# Shaping a nanobody against an ASCH domain-containing protein

A helical tyrosine marks this site on an ASCH domain-containing protein from Bacillota: both CDR2 and CDR3 of the starting nanobody converged on it. All structures and binding changes described here were computed, not measured.

Target sequence: MQHIMRLNPSPFAMIENREKTIELRLNDEKRRLVNIGDEITFINTEDNRKTLKTEIVNIYKFKSFEELYAVLPLLKCGYTKEDVKTATPEDMLAYYSAKQQEKYGVLGIEIKVIS

Starting nanobody: EVQLVESGGGLVQPGGSLTLSCAASGFTFSSYHMAWYRQAPGKKRELVAGILTDGNPYYMDSVKGRFTISRDNAKNSVYLQMNSLRAEDTAVYYCATPRKGVTYGPYRESNIDLWGQGTLVTVSS

Predicted complex (target, then binder):
Amino acid sequence: MQHIMRLNPSPFAMIENREKTIELRLNDEKRRLVNIGDEITFINTEDNRKTLKTEIVNIYKFKSFEELYAVLPLLKCGYTKEDVKTATPEDMLAYYSAKQQEKYGVLGIEIKVIS
Amino acid sequence: EVQLVESGGGLVQPGGSLTLSCAASGFTFSSYHMAWYRQAPGKKRELVAGILTDGNPYYMDSVKGRFTISRDNAKNSVYLQMNSLRAEDTAVYYCATPRKGVTYGPYRESNIDLWGQGTLVTVSS
Repeated sequence: MQHIMRLNPSPFAMIENREKTIELRLNDEKRRLVNIGDEITFINTEDNRKTLKTEIVNIYKFKSFEELYAVLPLLKCGYTKEDVKTATPEDMLAYYSAKQQEKYGVLGIEIKVIS
Repeated sequence: EVQLVESGGGLVQPGGSLTLSCAASGFTFSSYHMAWYRQAPGKKRELVAGILTDGNPYYMDSVKGRFTISRDNAKNSVYLQMNSLRAEDTAVYYCATPRKGVTYGPYRESNIDLWGQGTLVTVSS
């Protein structure tokens, strides 16, 4: 099955360069449809003509980003070597409120680039 | 020249309202997340609210439900509507811009590239 997701330029470039292999999302109704072996096409939010096709190789479920940050390798989630030194799950509150995390739970979606 | 200029501060009674404005110039405003910070006398500067480039807002618990952040990319401006003001909201309020390209933690103070001069809000009976 194929899925389409939007990505900002920085994480898009990191997936393209294979520096980022895990995408972080809420486990909302749309994300609950993804399965291992499915394809995700990421669309660059700055230039919609830029796309990346990826395959889902694993899915990690957690109740919150606090739990996720304790387990997953943050460099593979898209932190840089500099930023990872001060990484905190509160960083995700800019995107997903504590209420949203509590309602839906969160995902790490591990992917590999296929084109 | 790159600038953030705040306005709209003043003296207001408890329970009152104020709207703060921040005019941005000298950079591509629509490509940047924006934030409001405040600093009360003798206290550390603290985040109040933030807004992503797509308009998604974030609020600290102390202001949630009372304050509303918004942006108008056509006017290169960010706003903070402050309702139900309390004495503890008295502070200098700063408009701030995280550095471009920050993915995680855009509203960490260490990631802020540009600060406005601040506008004073005094809540006093």

Numbering runs sequentially along each chain, without an antibody scheme. The tyrosine, target Y95, lay against binder L52 and hydrogen-bonded with binder N56 and T103. In CDR3, R99 and R108 formed salt bridges with target D83 and D91, respectively. Each variant was compared with its parent, the best design so far.

## 1. P57T+Y58I+N111R

Against the target, the P57T+Y58I+N111R form was predicted to perform better than the parent. In CDR3, N111 had made no lasting contact, whereas R111 formed salt bridges with target D83 and D91 and hydrogen-bonded to T86. A long, positive side chain plausibly suited this acidic patch.

In CDR2, position 57 stayed out of contact, and position 58 shifted from target L93 to A94. Binder G105 also gained a backbone hydrogen bond with target D91. This variant alone could not apportion credit, and all three mutations were carried forward.

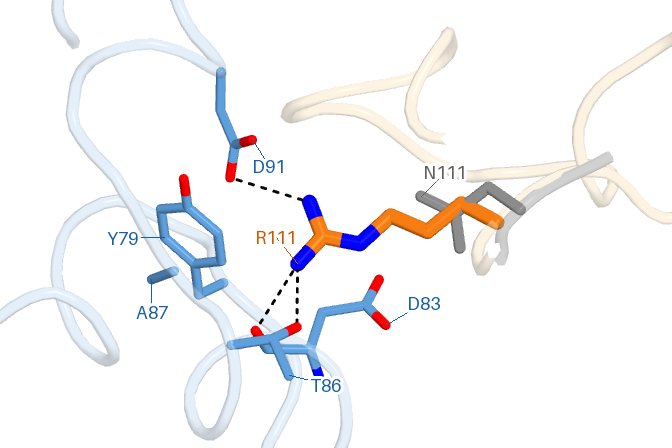
N111R beside target D83, T86 and D91, with the old side chain gray, the new one orange and target residues blue. In every panel, a dashed line is a polar contact in that particular model; only those that persist from model to model count as bonds in the text.

## 2. Y104P

The Y104P mutation severely compromised predicted affinity. In the parent, this CDR3 tyrosine nestled against target L24, C77, G78, Y79 and M92 and hydrogen-bonded to the C77 backbone. The variant had no reliable placement on the target. Proline lacks the aromatic ring and hydroxyl and restricts the backbone, so both packing and loop shape may have suffered.

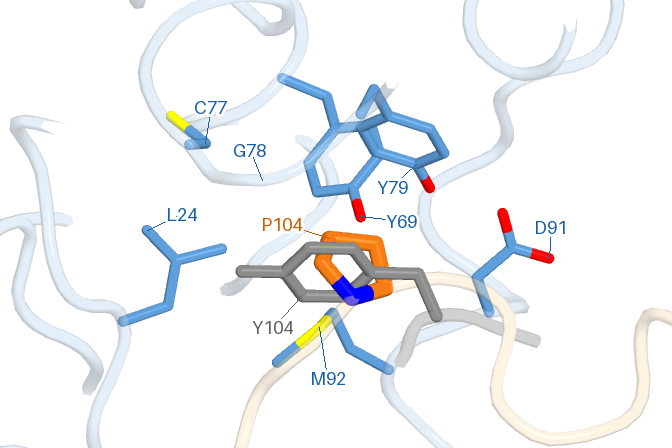
Y104P among target L24, C77, G78, Y79 and M92.

## 3. I58Y+V102S+R111N

In terms of modelled binding, I58Y+V102S+R111N made the nanobody far inferior to the parent. It restored the starting residues at positions 58 and 111, removing the arginine paired with target D83 and D91, and made polar a CDR3 residue that had grazed D83. No trustworthy complex emerged. The lost charge was a plausible cause, but the mutations were not separated here.

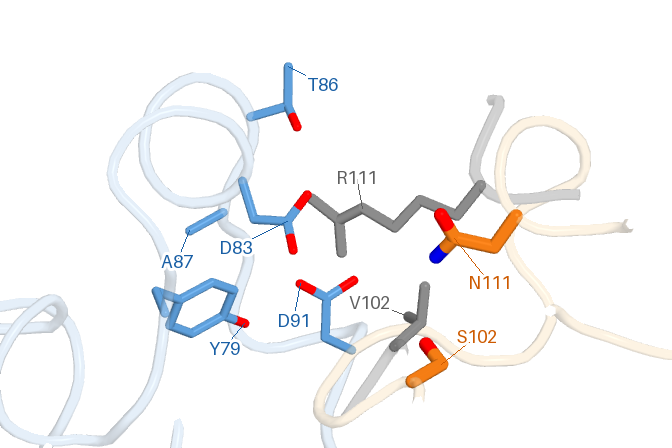
R111N and V102S near target Y79, D83, T86 and D91.

## 4. S31D

With S31D, the nanobody was predicted to be a looser binder than the parent. S31, in CDR1, had hydrogen-bonded to target E46. Aspartate instead placed a negative charge beside that glutamate, probably exchanging an attraction for a repulsion.

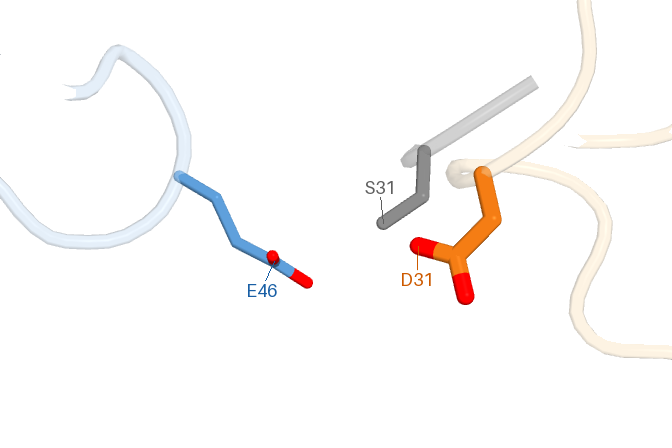
S31D beside target E46.

## 5. N56M+R108L+R111Y

The N56M+R108L+R111Y change seemed to hurt predicted binding badly. N56 in CDR2 had no persistent contact in the parent, but both CDR3 arginines had engaged target T86 and D91, with R111 also reaching D83. Neither leucine nor tyrosine supplies a positive charge, which may explain why no convincing bound arrangement appeared.

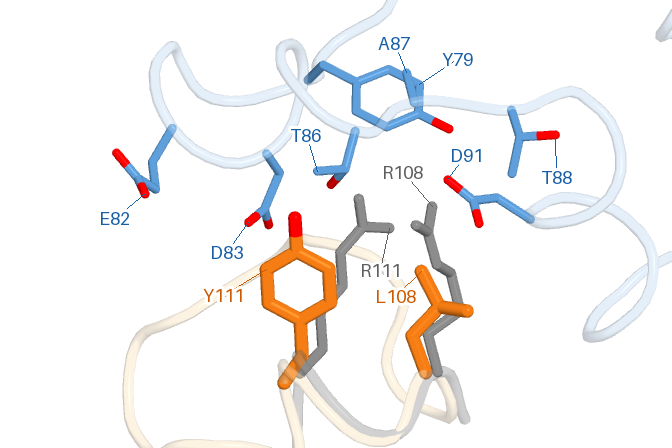
R111Y and R108L laid onto the parent's pose, near target D83, T86 and D91.

## 6. R111N

The prediction for R111N was greatly impaired binding. Asparagine kept none of the arginine's contacts with target D83, T86 and D91, and binder G105 lost its backbone bond to D91. New hydrogen bonds from binder T103 to target S10 and binder R108 to target T86 did not compensate. This reversion isolated R111, supporting it as a major contributor to the first variant's gain.

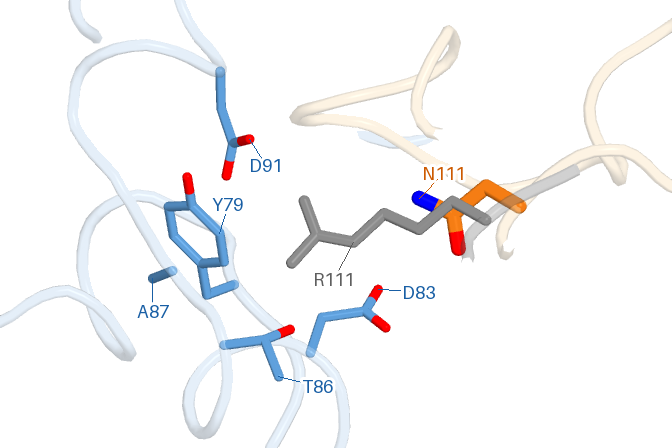
R111N beside target D83, T86 and D91.

## 7. N56M+G101Y+G105A

The N56M+G101Y+G105A form was predicted to perform far worse than the parent. Unlike N56, both CDR3 glycines had held steady contacts, using their backbones: G101 with target S10, and G105 with target D91. The variant could not be placed with confidence. Glycine permits close approaches and unusual turns, so added side chains may have crowded or distorted the loop.

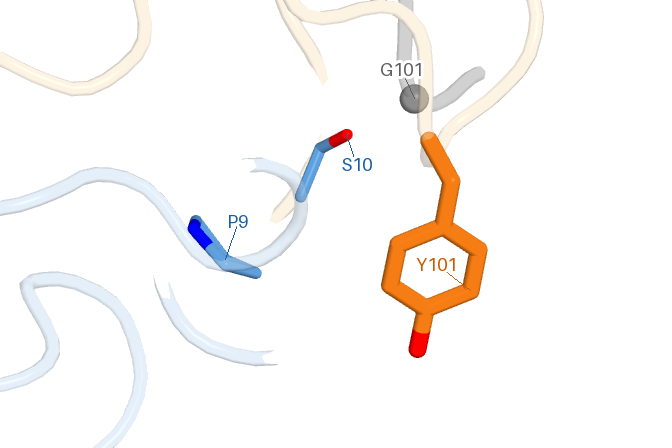
G101Y near target P9 and S10.

## 8. P106V

The P106V mutation compromised computed affinity. The CDR3 proline had rested on target A94, while valine only brushed Y95. Binder R108 gained a hydrogen bond to target T86, but target D91 lost its backbone bond with binder G105 and its salt bridge with R111. Proline's rigidity probably helped align those neighbours.

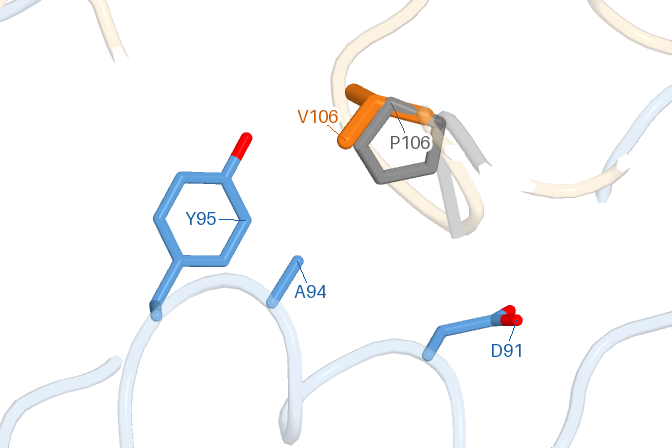
P106V near target D91, A94 and Y95.

## 9. L52Y+G101L+Y104H

In predicted binding, L52Y+G101L+Y104H left the nanobody far inferior to the parent. The mutations enlarged the CDR2 residue lying on target Y95, added bulk where CDR3 bonded to target S10, and gave position 104 a smaller, more polar ring for the surface around target L24 and M92. With no dependable complex to inspect, any of them could have been responsible.

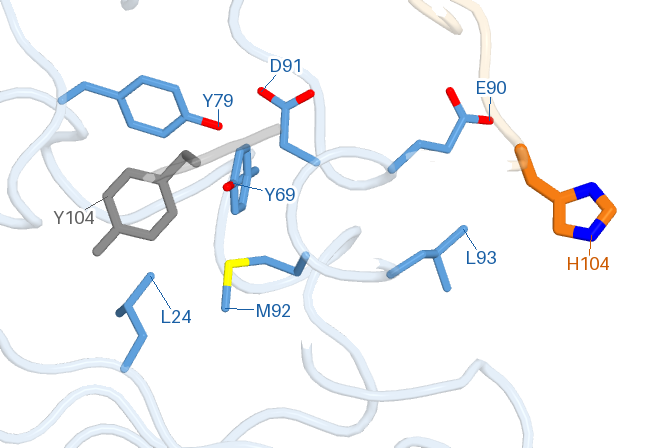
Y104H laid onto the parent's pose, near target L24, Y79, D91 and M92.

## 10. Y104L+Y107D+R108Q

Next came Y104L+Y107D+R108Q, modelled as a much looser binder than the parent. These CDR3 mutations removed the tyrosine bonded to target C77, the ring resting on target A94 and a charge paired with target D91. The bound position was uncertain. Lost packing and a more negative loop facing an acidic surface were both plausible causes.

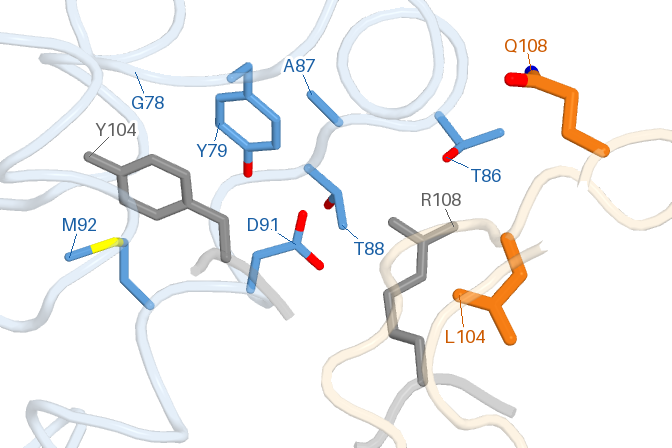
Y104L and R108Q laid onto the parent's pose, near target Y79, T86, D91 and M92.

## 11. R99E

The R99E change appeared to do great harm to predicted binding. R99 in CDR3 had formed a salt bridge with target D83, and the glutamate variant found no credible pose. Reversing the charge probably made that pairing repulsive, echoing S31D.

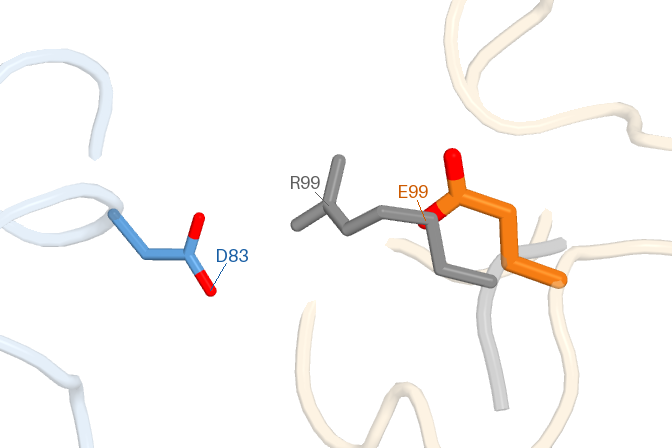
R99E beside target D83.

## 12. D113G

The prediction for D113G was greatly improved binding. Neither aspartate nor glycine at this position, near the end of CDR3, touched the target consistently. The gains appeared in CDR1, where T28 now lay against and hydrogen-bonded to target E46, and binder H33 hydrogen-bonded to target Y95.

Local contacts therefore did not explain the result. Removing a negative charge may have suited the acidic site, or glycine may have let the loops settle differently. D113G was carried forward into the new parent.

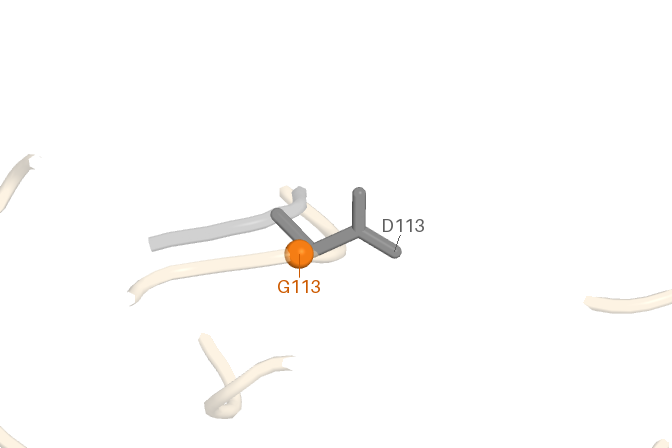
D113G, with no target residue close enough to be drawn.

## 13. V102Y

The V102Y form was computed to perform far worse than its parent. This CDR3 valine had only grazed target D83, and tyrosine merely skimmed S10, D83 and Y95. Binder K100, T103 and R108 gained polar contacts with target E46, S10 and T86, respectively, but the recently acquired contacts of binder T28 and H33 disappeared. The larger ring may have shifted how the nanobody sat.

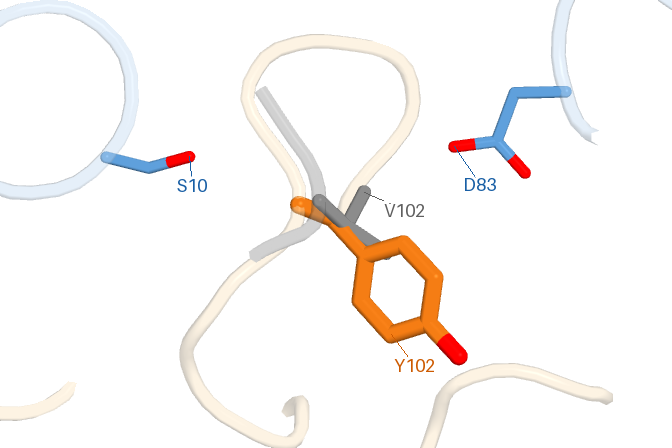
V102Y near target S10 and D83.

## 14. R111N

The R111N mutation, now made alongside G113, again sharply reduced predicted affinity. Position 111 lost its hold on target D83, T86 and D91, and the contacts of binder T28 and H33 vanished too. New hydrogen bonds from binder N56, T103 and R108 did not make up the loss. The arginine thus mattered in both backgrounds.

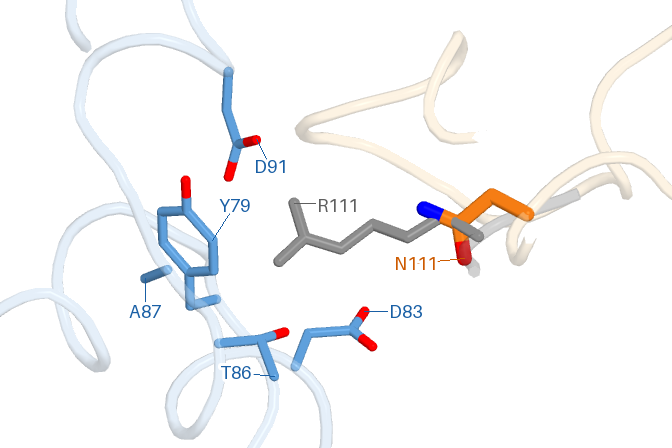
R111N near target Y79, D83, T86 and D91.

## 15. H33T+T53L+R111I

In modelled binding, H33T+T53L+R111I made the nanobody far inferior to the parent. H33 in CDR1 had hydrogen-bonded to target Y95, and T53 in CDR2 to target N8. No reliable complex was obtained. Isoleucine cannot pair with target D83 and D91, so losing R111 may have sufficed, leaving the other mutations' effects unknown.

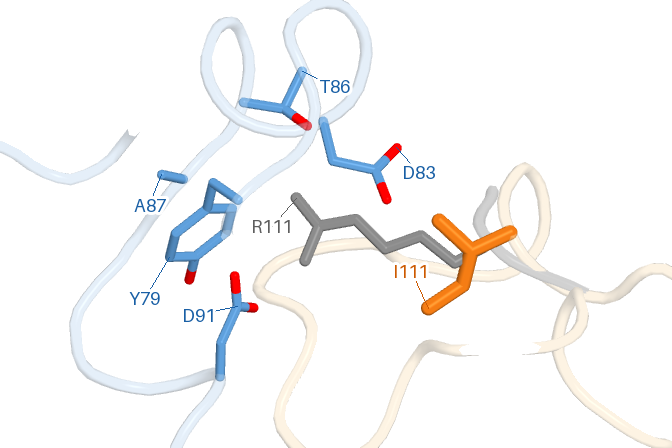
R111I laid onto the parent's pose, near target D83, T86 and D91.

## 16. V102G

The V102G change seemed to hurt severely in the prediction, and the binding pose became uncertain. Valine's light touch on target D83 hardly explained so large a loss. Since both glycine and tyrosine fared badly here, a compact, branched side chain may have supported the shape of CDR3.

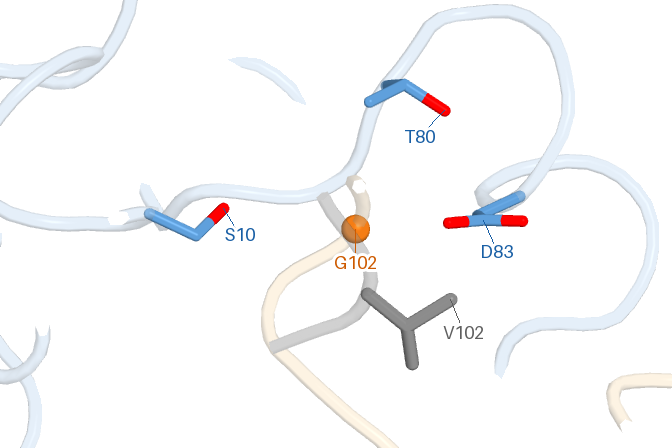
V102G near target S10, T80 and D83.

## What the target wants from a binder

The best design was variant 12, carrying P57T+Y58I+N111R+D113G. It was predicted to bind far better than the starting nanobody, with a confidently modelled interface.

Final nanobody: EVQLVESGGGLVQPGGSLTLSCAASGFTFSSYHMAWYRQAPGKKRELVAGILTDGNTIYMDSVKGRFTISRDNAKNSVYLQMNSLRAEDTAVYYCATPRKGVTYGPYRESRIGLWGQGTLVTVSS

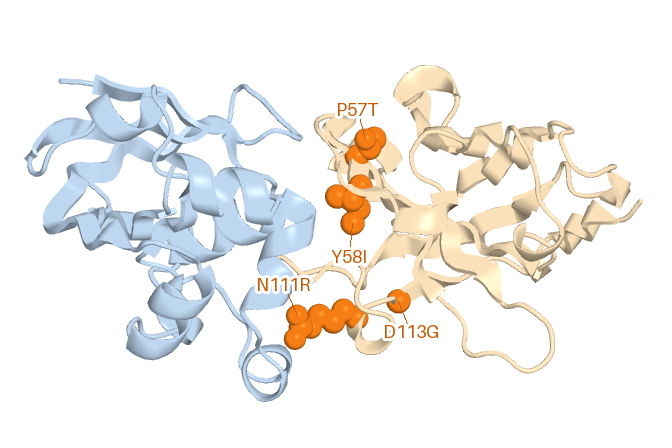
The final complex, with the target pale blue, the binder pale orange and side chains that differ from the start as orange spheres.

The predictions favored arginines facing the target's acidic patch: binder R99 against target E82 and D83, R108 against T86 and D91, and R111 spanning D83, T86 and D91. They also favored tyrosine at binder position 104, lying on target L24, C77, G78, Y79 and M92 and hydrogen-bonding to K20 and the C77 backbone.

Around these anchors, the favored design laid binder L52, I58, P106 and Y107 over target A94 and Y95. Small hydroxyl side chains, binder T28, S31 and T53, met target E46 and N8, while binder H33 bonded to target Y95. CDR3 did best with valine at 102, proline at 106 and glycine at 113; its glycines at 101 and 105 also looked worth keeping, though they were changed only in combinations.

The predictions argued against placing acidic residues opposite target E46 or D83, removing the arginines or the anchoring tyrosine, and treating a loop residue as dispensable because it made little contact.